The target was a Nudix hydrolase domain-containing protein from Candidatus Bathyarchaeota archaeon.

Target sequence: MSRGDGWIDEELFGKIRGIMPLCSVDLLVVYEGKLLLMIRNNEPGKGWWFTPGGRVLYGETLEQTALRELEEETGLTVVGLEKKGVMCHLWPKGHFVTTFFRVDVSDDNVRLNNEHSAYKWVDKITDDLHPFVRQMIEESEIFM

Starting antibody Fv, numbered sequentially along each chain: VH: QVQLQHSGGGLEQPGGSLRISCAASGFPVKYNKMSWVRQAPGKGLQWVSTIEYLEGGTHYADSVRGRFTVSRDTSKNMVYLQMNSLRVEDTALYYCVKWGTSPSFWGQGTLVTVSS VL: DIQMTQSPATLSVSPGETVTLSCRASQSVGNKLAWYRHKAGQAPMILVSGASKRASGAPARFSGSGYGTEFTLTITSLQSEDFAVYYCLQTHQYPLTFGQGTKVEVK

Computed backbone of the complex, before any changes:
């Protein structure tokens, strides 16, 4: 049962996620040479420091998804948006084709929602980054 | 730094038209949601319209739908409110507002007065 | 449309007091609720977004809470600039709707 454009109830979504690839967006949010990472509260990737992002909703463009997810998860002001690439995130339960964007923002004052429990700004790749995050950072040349 | 500079207010007759403007600096209007909010004399705040980022569309309060049009010029970094078929009850101080998670950054407003 | 009802309509208090303002939605708005202080002659100032997240630049004495239909704004140790009108706003669905306002005035 849908409660709005693009929303899918949790039971149905779980079935869909198990049998077909889904489109998503990841955001490489940059402020003064630093990248935003957030602790995920939900699967997939719960407990990892990860990029903000989310599923493309029915009827949205990739850019609209990027801006909506940034607003919902951070509340930051966007000053630049650049599509950097596409990759597959193959989770144990979930196949996401994700488009990742560089997003330049005007300040670092993140407004967390319930999907993330903490945030940090990093200025380099560390050994403990999730492989998907590392790949997106490298392909986007965030720290070059 | 986010700044919003108003222009275009003034006096009009009922049935007339007026365009008010909001010049944004510190961010591109293309990527950011913008709203118009008004306050009539002696009244509270009333949402008027919102323009979504990119091609996400526009929304209007019922009291202005069909008469007002919100738009933007991304090359000039401007937001506009075209007000047609003006009524006395449209008299108000009109604020341009940039969203964060919510409407967060407010201009100082421009006064629109509709009277005979 | 979602109706937002604020209470009380007017609150008379002394500087330094702690007060709590209420906002009720006619149907659930989740956490899509913001609070504003509006002093005469100035633009409204955002205090809280997401029901409970204090806005950048808002004084620490402001805090919000609530979810769904019931929301509160608490102001500890009122300062002279806090004697103003306060509005809540739901951003859950269009049309966006403000409450009618709570006037906080000096006793």
């Amino acid at each position: 049962m849908s409660r709005g454009d693009g929303w899918i109830d949790e039971e149905l979504f779980g079935k869909i996620r198990g049998i077909m690839p889904l489109c998503s967006v990841d955001l490489l949010v940059v402020y003064e040479g630093k990248l935003l990472l957030m602790i995920r509260n939900n699967e997939p990737g719960k407990g990892w420091w990860f990029t903000p992002g989310g599923r493309v909703l029915y009827g949205e463009t990739l850019e609209q998804t990027a801006l909506r997810e940034l607003e919902e998860e951070t509340g930051l002001t966007v000053v630049g948006l650049e599509k950097k690439g596409v990759m597959c995130h193959l989770w144990p339960k979930g196949h996401f084709v994700t488009t990742f964007f560089r997003v330049d923002v005007s300040d670092d004052n993140v407004r967390l929602n319930n999907e993330h429990s903490a945030y940090k700004w990093v200025d380099k790749i560390t050994d403990d980054l999730h492989p998907f995050v590392r790949q997106m950072i490298e392909e986007s040349e965030i720290f070059m | 730094q986010v700044q919003l500079q108003h222009s275009g207010g003034g006096l009009e007759q009922p049935g007339g038209s007026l365009r008010i403007s909001c010049a944004a600096s510190g961010f591109p209007v293309k990527y950011n949601k913008m709203s118009w909010v008004r306050q009539a004399p002696g009244k509270g705040l009333q949402w008027v319209s919102t323009i979504e980022y990119l091609e996400g569309g526009t929304h209007y309060a019922d009291s202005v739908r069909g008469r007002f049009t919100v738009s933007r010029d991304t090359s000039k970094n401007m937001v506009y409110l075209q007000m047609n078929s003006l009524r006395v009850e449209d008299t108000a101080l009109y604020y341009c507002v940039k969203w964060g998670t919510s409407p967060s950054f407010w201009g100082q407003g421009t006064l629109v007065t509709v009277s005979s | 449309d979602i109706q937002m009802t604020q209470s009380p309509a007017t609150l008379s208090v002394s500087p330094g007091e702690t007060v709590t303002l209420s906002c009720r939605a006619s149907q659930s708005v989740g956490n899509k609720l913001a609070w504003y202080r509006h002093k005469a002659g100035q633009a409204p100032m955002i205090l809280v977004s997401g029901a409970s997240k204090r806005a950048s630049g808002a004084p620490a004495r402001f805090s919000g809470s609530g979810y769904g239909t019931e929301f509160t704004l608490t102001i500890t140790s009122l300062q002279s600039e806090d004697f103003a009108v306060y509005y809540c706003l739901q951003t859950h669905q269009y049309p966006l709707t403000f409450g009618q306002g709570t006037k906080v005035e000096v006793k």

All structures and effects on binding were predicted by computer, and none was measured.

## Mutant 1: light-chain A55M

The starting design served as the template. Light-chain A55, in CDR-L2, only grazed target R111. With A55M, the binder was predicted to hold the target about as firmly. The longer methionine packed against R111, but contact with a flexible, charged side chain was probably worth little. The template stayed as it was.

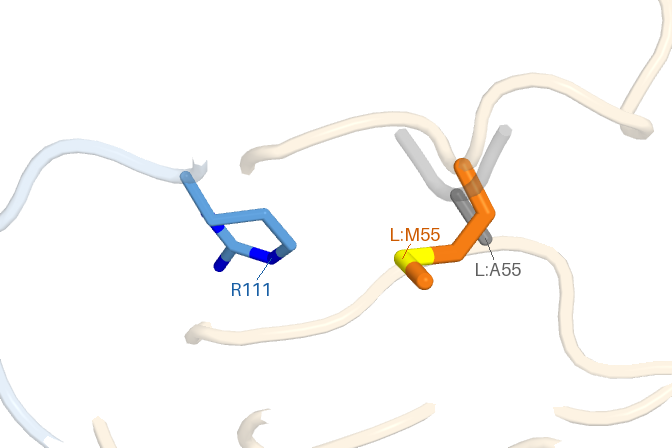
Light-chain A55M beside target R111, with the old side chain in gray, the new one in orange and the target in blue. Here and below, any dashes link polar atoms that lie close in one sampled model; some don't hold up in repeat predictions, and the text doesn't count them.

## Mutant 2: heavy-chain N32M

Heavy-chain N32, in CDR-H1, made a hydrogen bond to the backbone of target V78. Given N32M, the model expected greatly diminished binding. The mutant could not be placed on the target with confidence, so its contacts were unknown. Methionine lacks asparagine's amide, and losing the backbone bond was a plausible cause. The replacement was dropped.

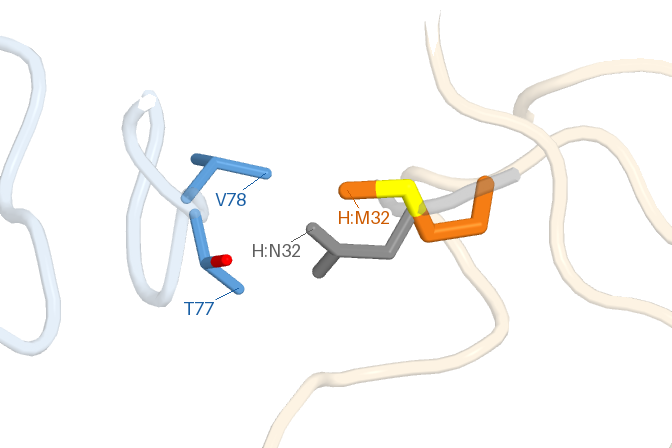
Heavy-chain N32M with target T77 and V78.

## Mutant 3: heavy-chain E55I and light-chain R54K/S56P

Heavy-chain E55 brushed target Q64, light-chain R54 brushed target R111, and light-chain S56 made a hydrogen bond to target N109. For the mutant combining E55I with R54K/S56P, the predicted strength of binding shrank sharply. No reliable arrangement of the complex emerged. Proline removes serine's hydroxyl and constrains the backbone, which might have disturbed CDR-L2, but any of the replacements could have been responsible. None was kept.

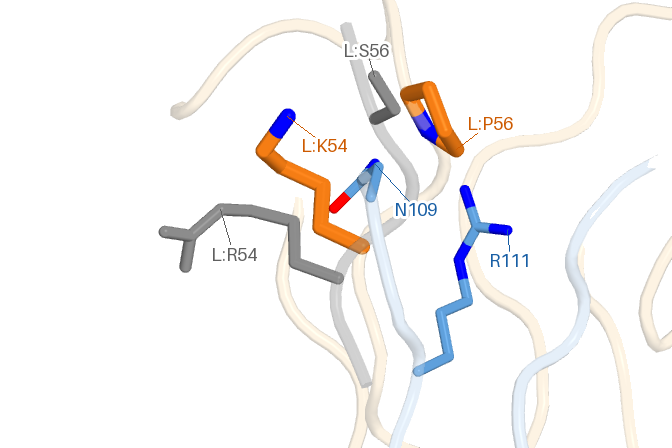
Light-chain R54K/S56P with target N109 and R111.

## Mutant 4: heavy-chain N32F

Here phenylalanine replaced heavy-chain N32, the hydrogen-bond partner of the target's V78 backbone. Once the binder took on N32F, its predicted engagement with the target was severely impaired. The model found no trustworthy binding position. Like methionine, phenylalanine could not supply the side-chain bond, and its ring may also have been too bulky. The template kept N32.

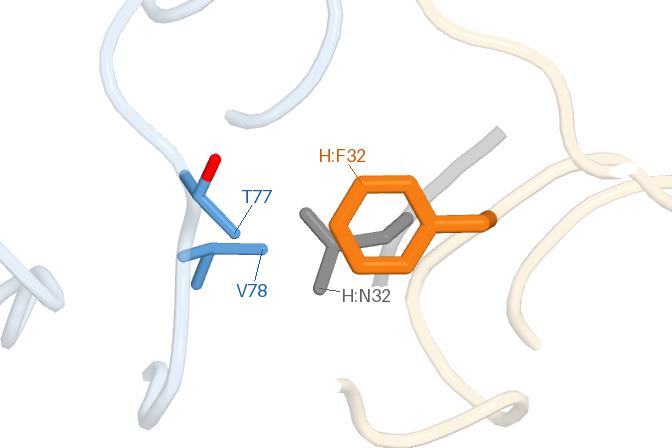
Heavy-chain N32F with target T77 and V78.

## Mutant 5: heavy-chain G100R

Heavy-chain G100, in CDR-H3, made only slight contact with target E71 and G75. There was reason to expect that G100R made binding neither much stronger nor much weaker.

The arginine packed on target G75, hydrogen-bonded to the backbones of G75 and N109, and formed a salt bridge with D107. Elsewhere, heavy-chain Y53 lost a hydrogen bond to target E71. That loss may have offset the gains, as may the cost of immobilizing a long side chain and stripping away its water. The template was unchanged.

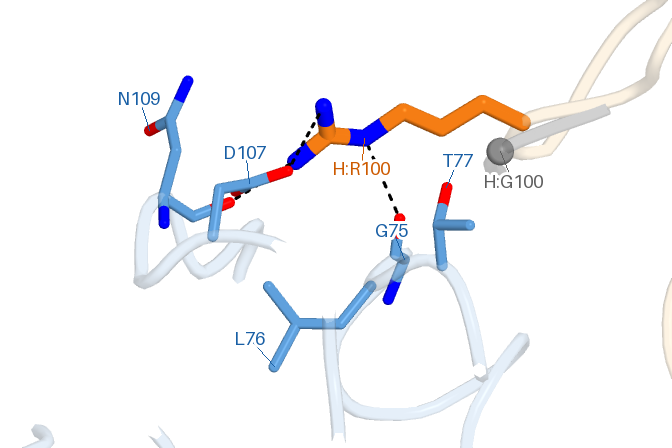
Heavy-chain G100R with target G75, L76, T77, D107 and N109.

## Mutant 6: heavy-chain G100S

The same heavy-chain glycine, at the fringe of target E71 and G75, became serine. With G100S, the modelled binder held the target about as firmly as the template did. Serine added a hydrogen bond to the target's G75 backbone, perhaps merely exchanging a bond to water for one to protein. The position thus seemed to accept small or large polar side chains without rewarding either, and glycine stayed.

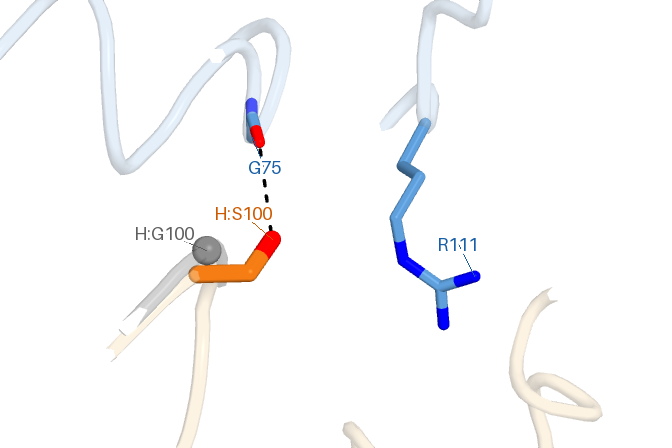
Heavy-chain G100S with target G75 and R111.

## Mutant 7: heavy-chain Y31L

Heavy-chain Y31, in CDR-H1, lay against L67 on a target helix and against V78, G80 and L81, where a target loop runs into a strand. Given Y31L, the model expected improved binding.

Leucine gave up L67 but kept the rest, and light-chain K53 came to rest on target L112. A compact aliphatic side chain may have fitted this nonpolar patch better than a long aromatic one, letting the antibody settle slightly differently. This mutant became the template.

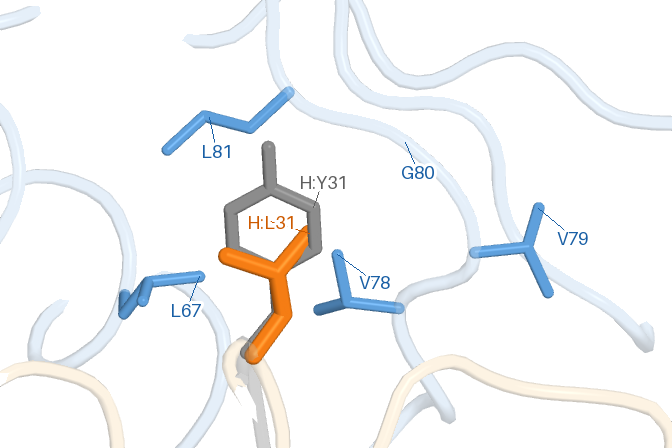
Heavy-chain Y31L with target L67, V78, V79, G80 and L81.

## Mutant 8: heavy-chain Y53F

In the new template, heavy-chain Y53 in CDR-H2 packed on target L67 and hydrogen-bonded to target E71. For the Y53F mutant, the predicted strength of binding persisted at about the same level. Phenylalanine lost the hydrogen bond but lay against both L67 and R68 of the target. This suggested that the ring's packing on the helix mattered more than the hydroxyl. The template kept tyrosine.

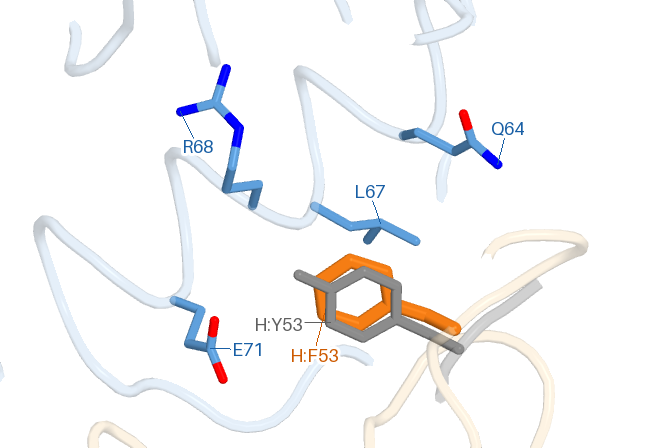
Heavy-chain Y53F with target Q64, L67, R68 and E71.

## Mutant 9: heavy-chain N32K

Lysine replaced heavy-chain N32, whose contact was the hydrogen bond to the target's V78 backbone. When the binder took on N32K, its computed engagement with the target was badly impaired, and the geometry of the complex was left uncertain.

Lysine can donate hydrogen bonds, so polarity alone did not seem sufficient. Methionine, phenylalanine and lysine are all longer than asparagine, which suggested a tight site needing a short side chain with a well-placed polar group. N32 remained.

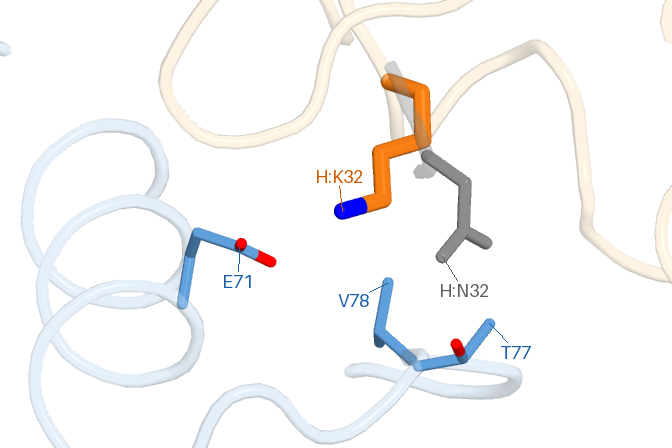
Heavy-chain N32K with target E71, T77 and V78.

## Mutant 10: heavy-chain P28D/L31R/G56H

Heavy-chain P28 rested on target V79, L31 covered target V78, G80 and L81, and G56 scarcely reached target Q64. There was reason to expect that P28D/L31R/G56H made binding far weaker. The model could not dock this mutant convincingly. Placing charges against a nonpolar patch is usually costly and could have explained the result, although their effects were not separated from each other or from G56H. The whole set was discarded.

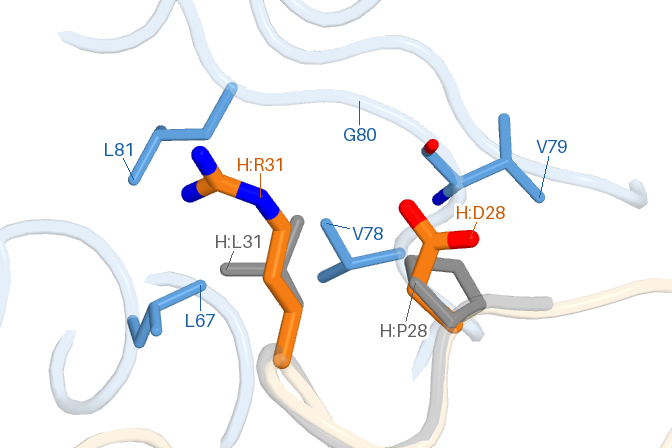
Heavy-chain P28D/L31R, laid onto the template's pose, with target L67, V78, V79, G80 and L81.

## Mutant 11: heavy-chain T101R

Heavy-chain T101, in CDR-H3, lightly touched target E71, T74, G75 and R111. With T101R, the binder was predicted to hold the target more firmly.

Arginine hydrogen-bonded to the backbones of target E72 and R111 and packed against R111. Its length apparently let it link the end of the helix to the neighboring loop. Backbone carbonyls at a helix's C-terminal end often lack partners and suit arginine's positively charged donor group. T101R joined Y31L in the template.

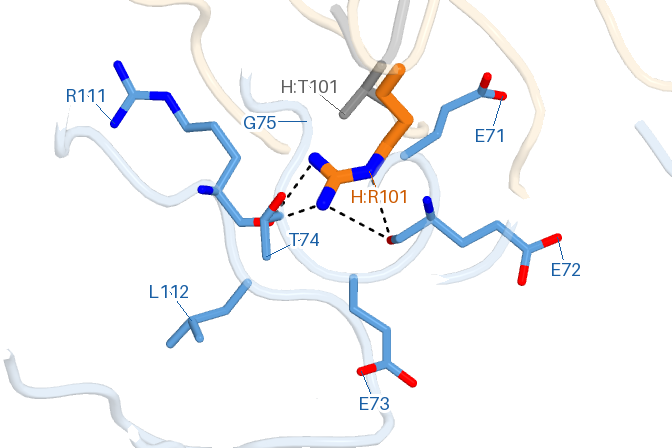
Heavy-chain T101R with target E71, E72, E73, T74, G75, R111 and L112.

## Mutant 12: heavy-chain L31Y

Heavy-chain L31, seated on target V78, G80 and L81, was returned to tyrosine with heavy-chain R101 now present. Given L31Y, the model expected diminished binding. Tyrosine regained target L67 while keeping the other contacts, so touching more of the target did not account for the preference. Leucine's shape probably suited the patch better, and it stayed in the template.

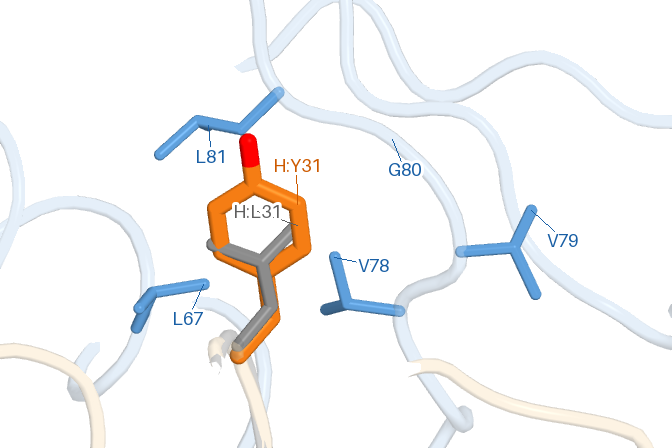
Heavy-chain L31Y with target L67, V78, V79, G80 and L81.

## Mutant 13: heavy-chain Y53R

In this template, heavy-chain Y53 lay on target L67 and R68 and hydrogen-bonded to the R68 backbone. For the Y53R mutant, the predicted strength of binding shrank.

Arginine kept L67 and formed a salt bridge with target E71, but the R68 contacts disappeared, as did the existing bridge between heavy-chain K33 and E71. The mutant seemed to trade one salt bridge for another while giving up the aromatic packing that both tyrosine and phenylalanine provided. It was not adopted.

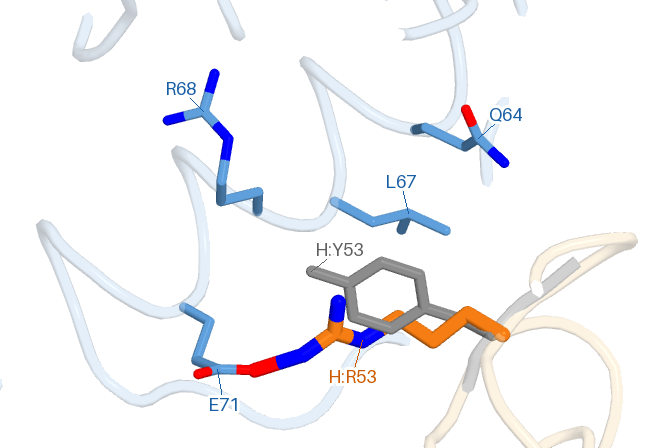
Heavy-chain Y53R with target Q64, L67, R68 and E71.

## Mutant 14: heavy-chain P28A

Alanine replaced heavy-chain P28, whose ring packed on target V79. When the binder took on P28A, its predicted engagement with the target was impaired.

The V79 contact was lost. Alanine made a backbone-to-backbone hydrogen bond with target V78, and heavy-chain L31 reached target L67. These gains apparently did not make up for proline's nonpolar packing, or perhaps for the rigidity it gave CDR-H1. Proline was retained.

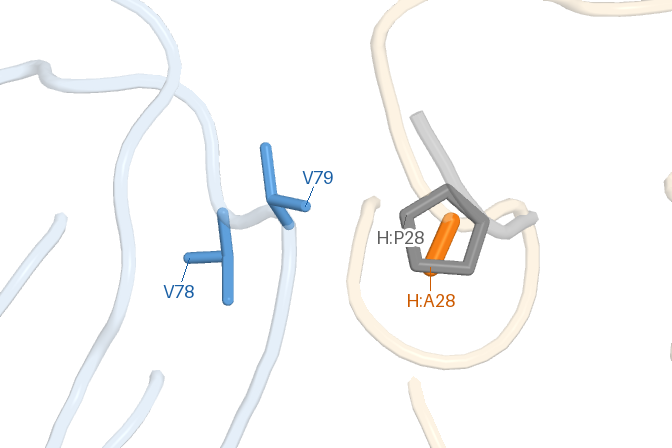
Heavy-chain P28A with target V78 and V79.

## Mutant 15: heavy-chain G100S and light-chain K53Y/H92Y

Heavy-chain G100 skimmed target E71 and G75, light-chain K53 lay on target L112 and N113, and light-chain H92 had no consistent target contact. There was reason to expect that G100S with K53Y/H92Y left binding about as strong as before.

Heavy-chain S100 hydrogen-bonded to target R111 and the G75 backbone. Light-chain Y53 kept lysine's packing and added a bond to the target's N114 backbone, while light-chain Y92 only grazed target S2 and R3. Heavy-chain R101 gained packing on target E71 and a bond to its backbone, but heavy-chain K33 lost its salt bridge to that residue. Gains and losses may have cancelled, and the template stood.

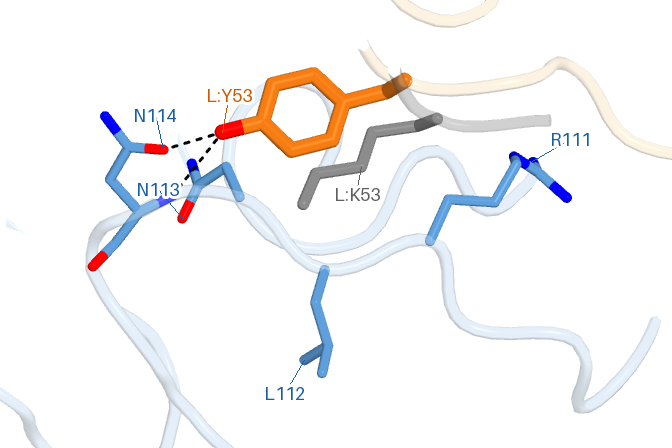
Light-chain K53Y with target R111, L112, N113 and N114.

## Mutant 16: heavy-chain E55D and light-chain K53Y/H92Y

Heavy-chain E55 was in marginal contact with target Q64. Light-chain K53 again started on target L112 and N113, and H92 without a steady partner. With E55D and K53Y/H92Y, the binder was predicted to hold the target more firmly.

Light-chain Y53 packed on target L112 and N113 and hydrogen-bonded to the backbones of N113 and N114. Heavy-chain D55 still only brushed target Q64, and light-chain Y92 just reached target S2. The contacts made K53Y a plausible contributor, but no replacement was tested alone, and the same light-chain pair had brought no predicted gain alongside G100S. This time the heavy-chain K33 salt bridge survived, which may have mattered. All three replacements entered the template.

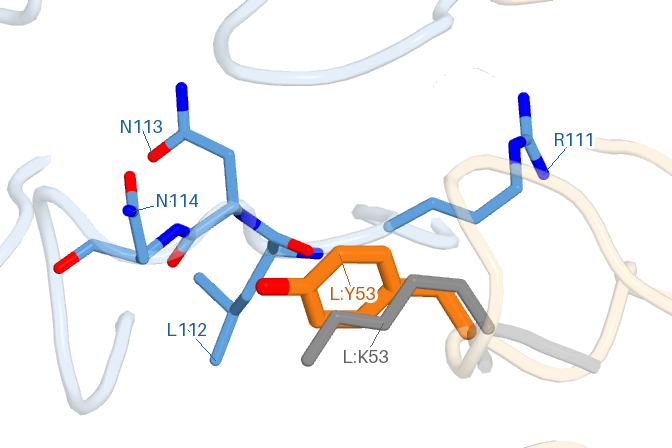
Light-chain K53Y with target R111, L112, N113 and N114.

## Mutant 17: heavy-chain L31Y

Heavy-chain L31 still covered target V78, G80 and L81 when tyrosine was restored in the updated template. Given L31Y, the model expected diminished binding. Tyrosine again added target L67, and heavy-chain D55 gained a hydrogen bond to target Q64, so the contacts alone did not explain the decline. Leucine was preferred in every background compared, consistent with a better fit, and it was kept.

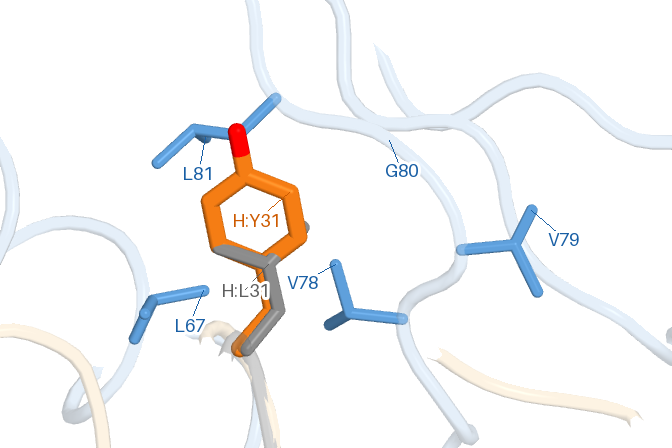
Heavy-chain L31Y with target L67, V78, V79, G80 and L81.

## The resulting design

The best design was mutant 16, carrying heavy-chain Y31L/E55D/T101R and light-chain K53Y/H92Y. Its interface was modelled with confidence, and its predicted binding was far better than that of the starting design.

Its sequence: VH: QVQLQHSGGGLEQPGGSLRISCAASGFPVKLNKMSWVRQAPGKGLQWVSTIEYLDGGTHYADSVRGRFTVSRDTSKNMVYLQMNSLRVEDTALYYCVKWGRSPSFWGQGTLVTVSS VL: DIQMTQSPATLSVSPGETVTLSCRASQSVGNKLAWYRHKAGQAPMILVSGASYRASGAPARFSGSGYGTEFTLTITSLQSEDFAVYYCLQTYQYPLTFGQGTKVEVK

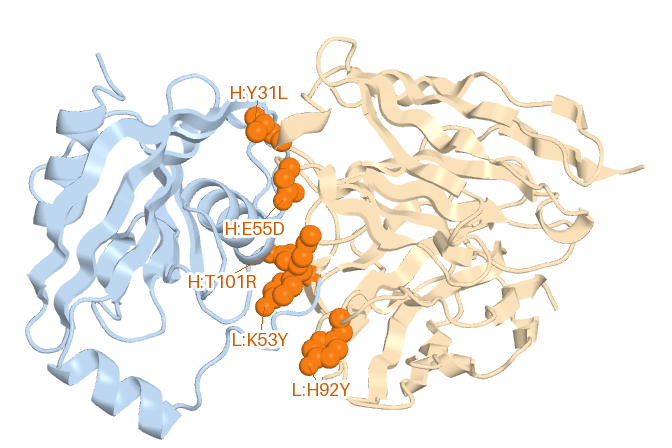
The whole final complex, with the target in pale blue, the binder in pale orange and the side chains that differ from the start as orange spheres.

## What the target wanted

Along target T77 to L81, the predictions favored a close, mostly nonpolar fit: heavy-chain P28 on V79, a compact leucine at heavy-chain 31, and the short amide of heavy-chain N32 bonded to the V78 backbone. Heavy-chain F27 and K98 also contacted target T77, though neither was varied.

On the target helix, the predictions favored an aromatic ring at heavy-chain 53 against L67, with the hydroxyl optional. It was flanked by the unvaried heavy-chain L54, on target E63, Q64 and L67, and K33, paired with target E71. A long, positively charged donor at heavy-chain 101 suited the backbones of target E72 and R111. Tyrosine at light-chain 53 fitted target L112 to N114, although its predicted benefit appeared only together with heavy-chain E55D and light-chain H92Y.

The predictions argued against longer side chains at heavy-chain 32, tyrosine at 31, alanine at 28 and arginine at 53. More tentatively, they argued against charges facing the nonpolar patch and against disturbing the salt bridge to target E71. Extra contacts from heavy-chain 100 or light-chain 55 brought no clear predicted gain.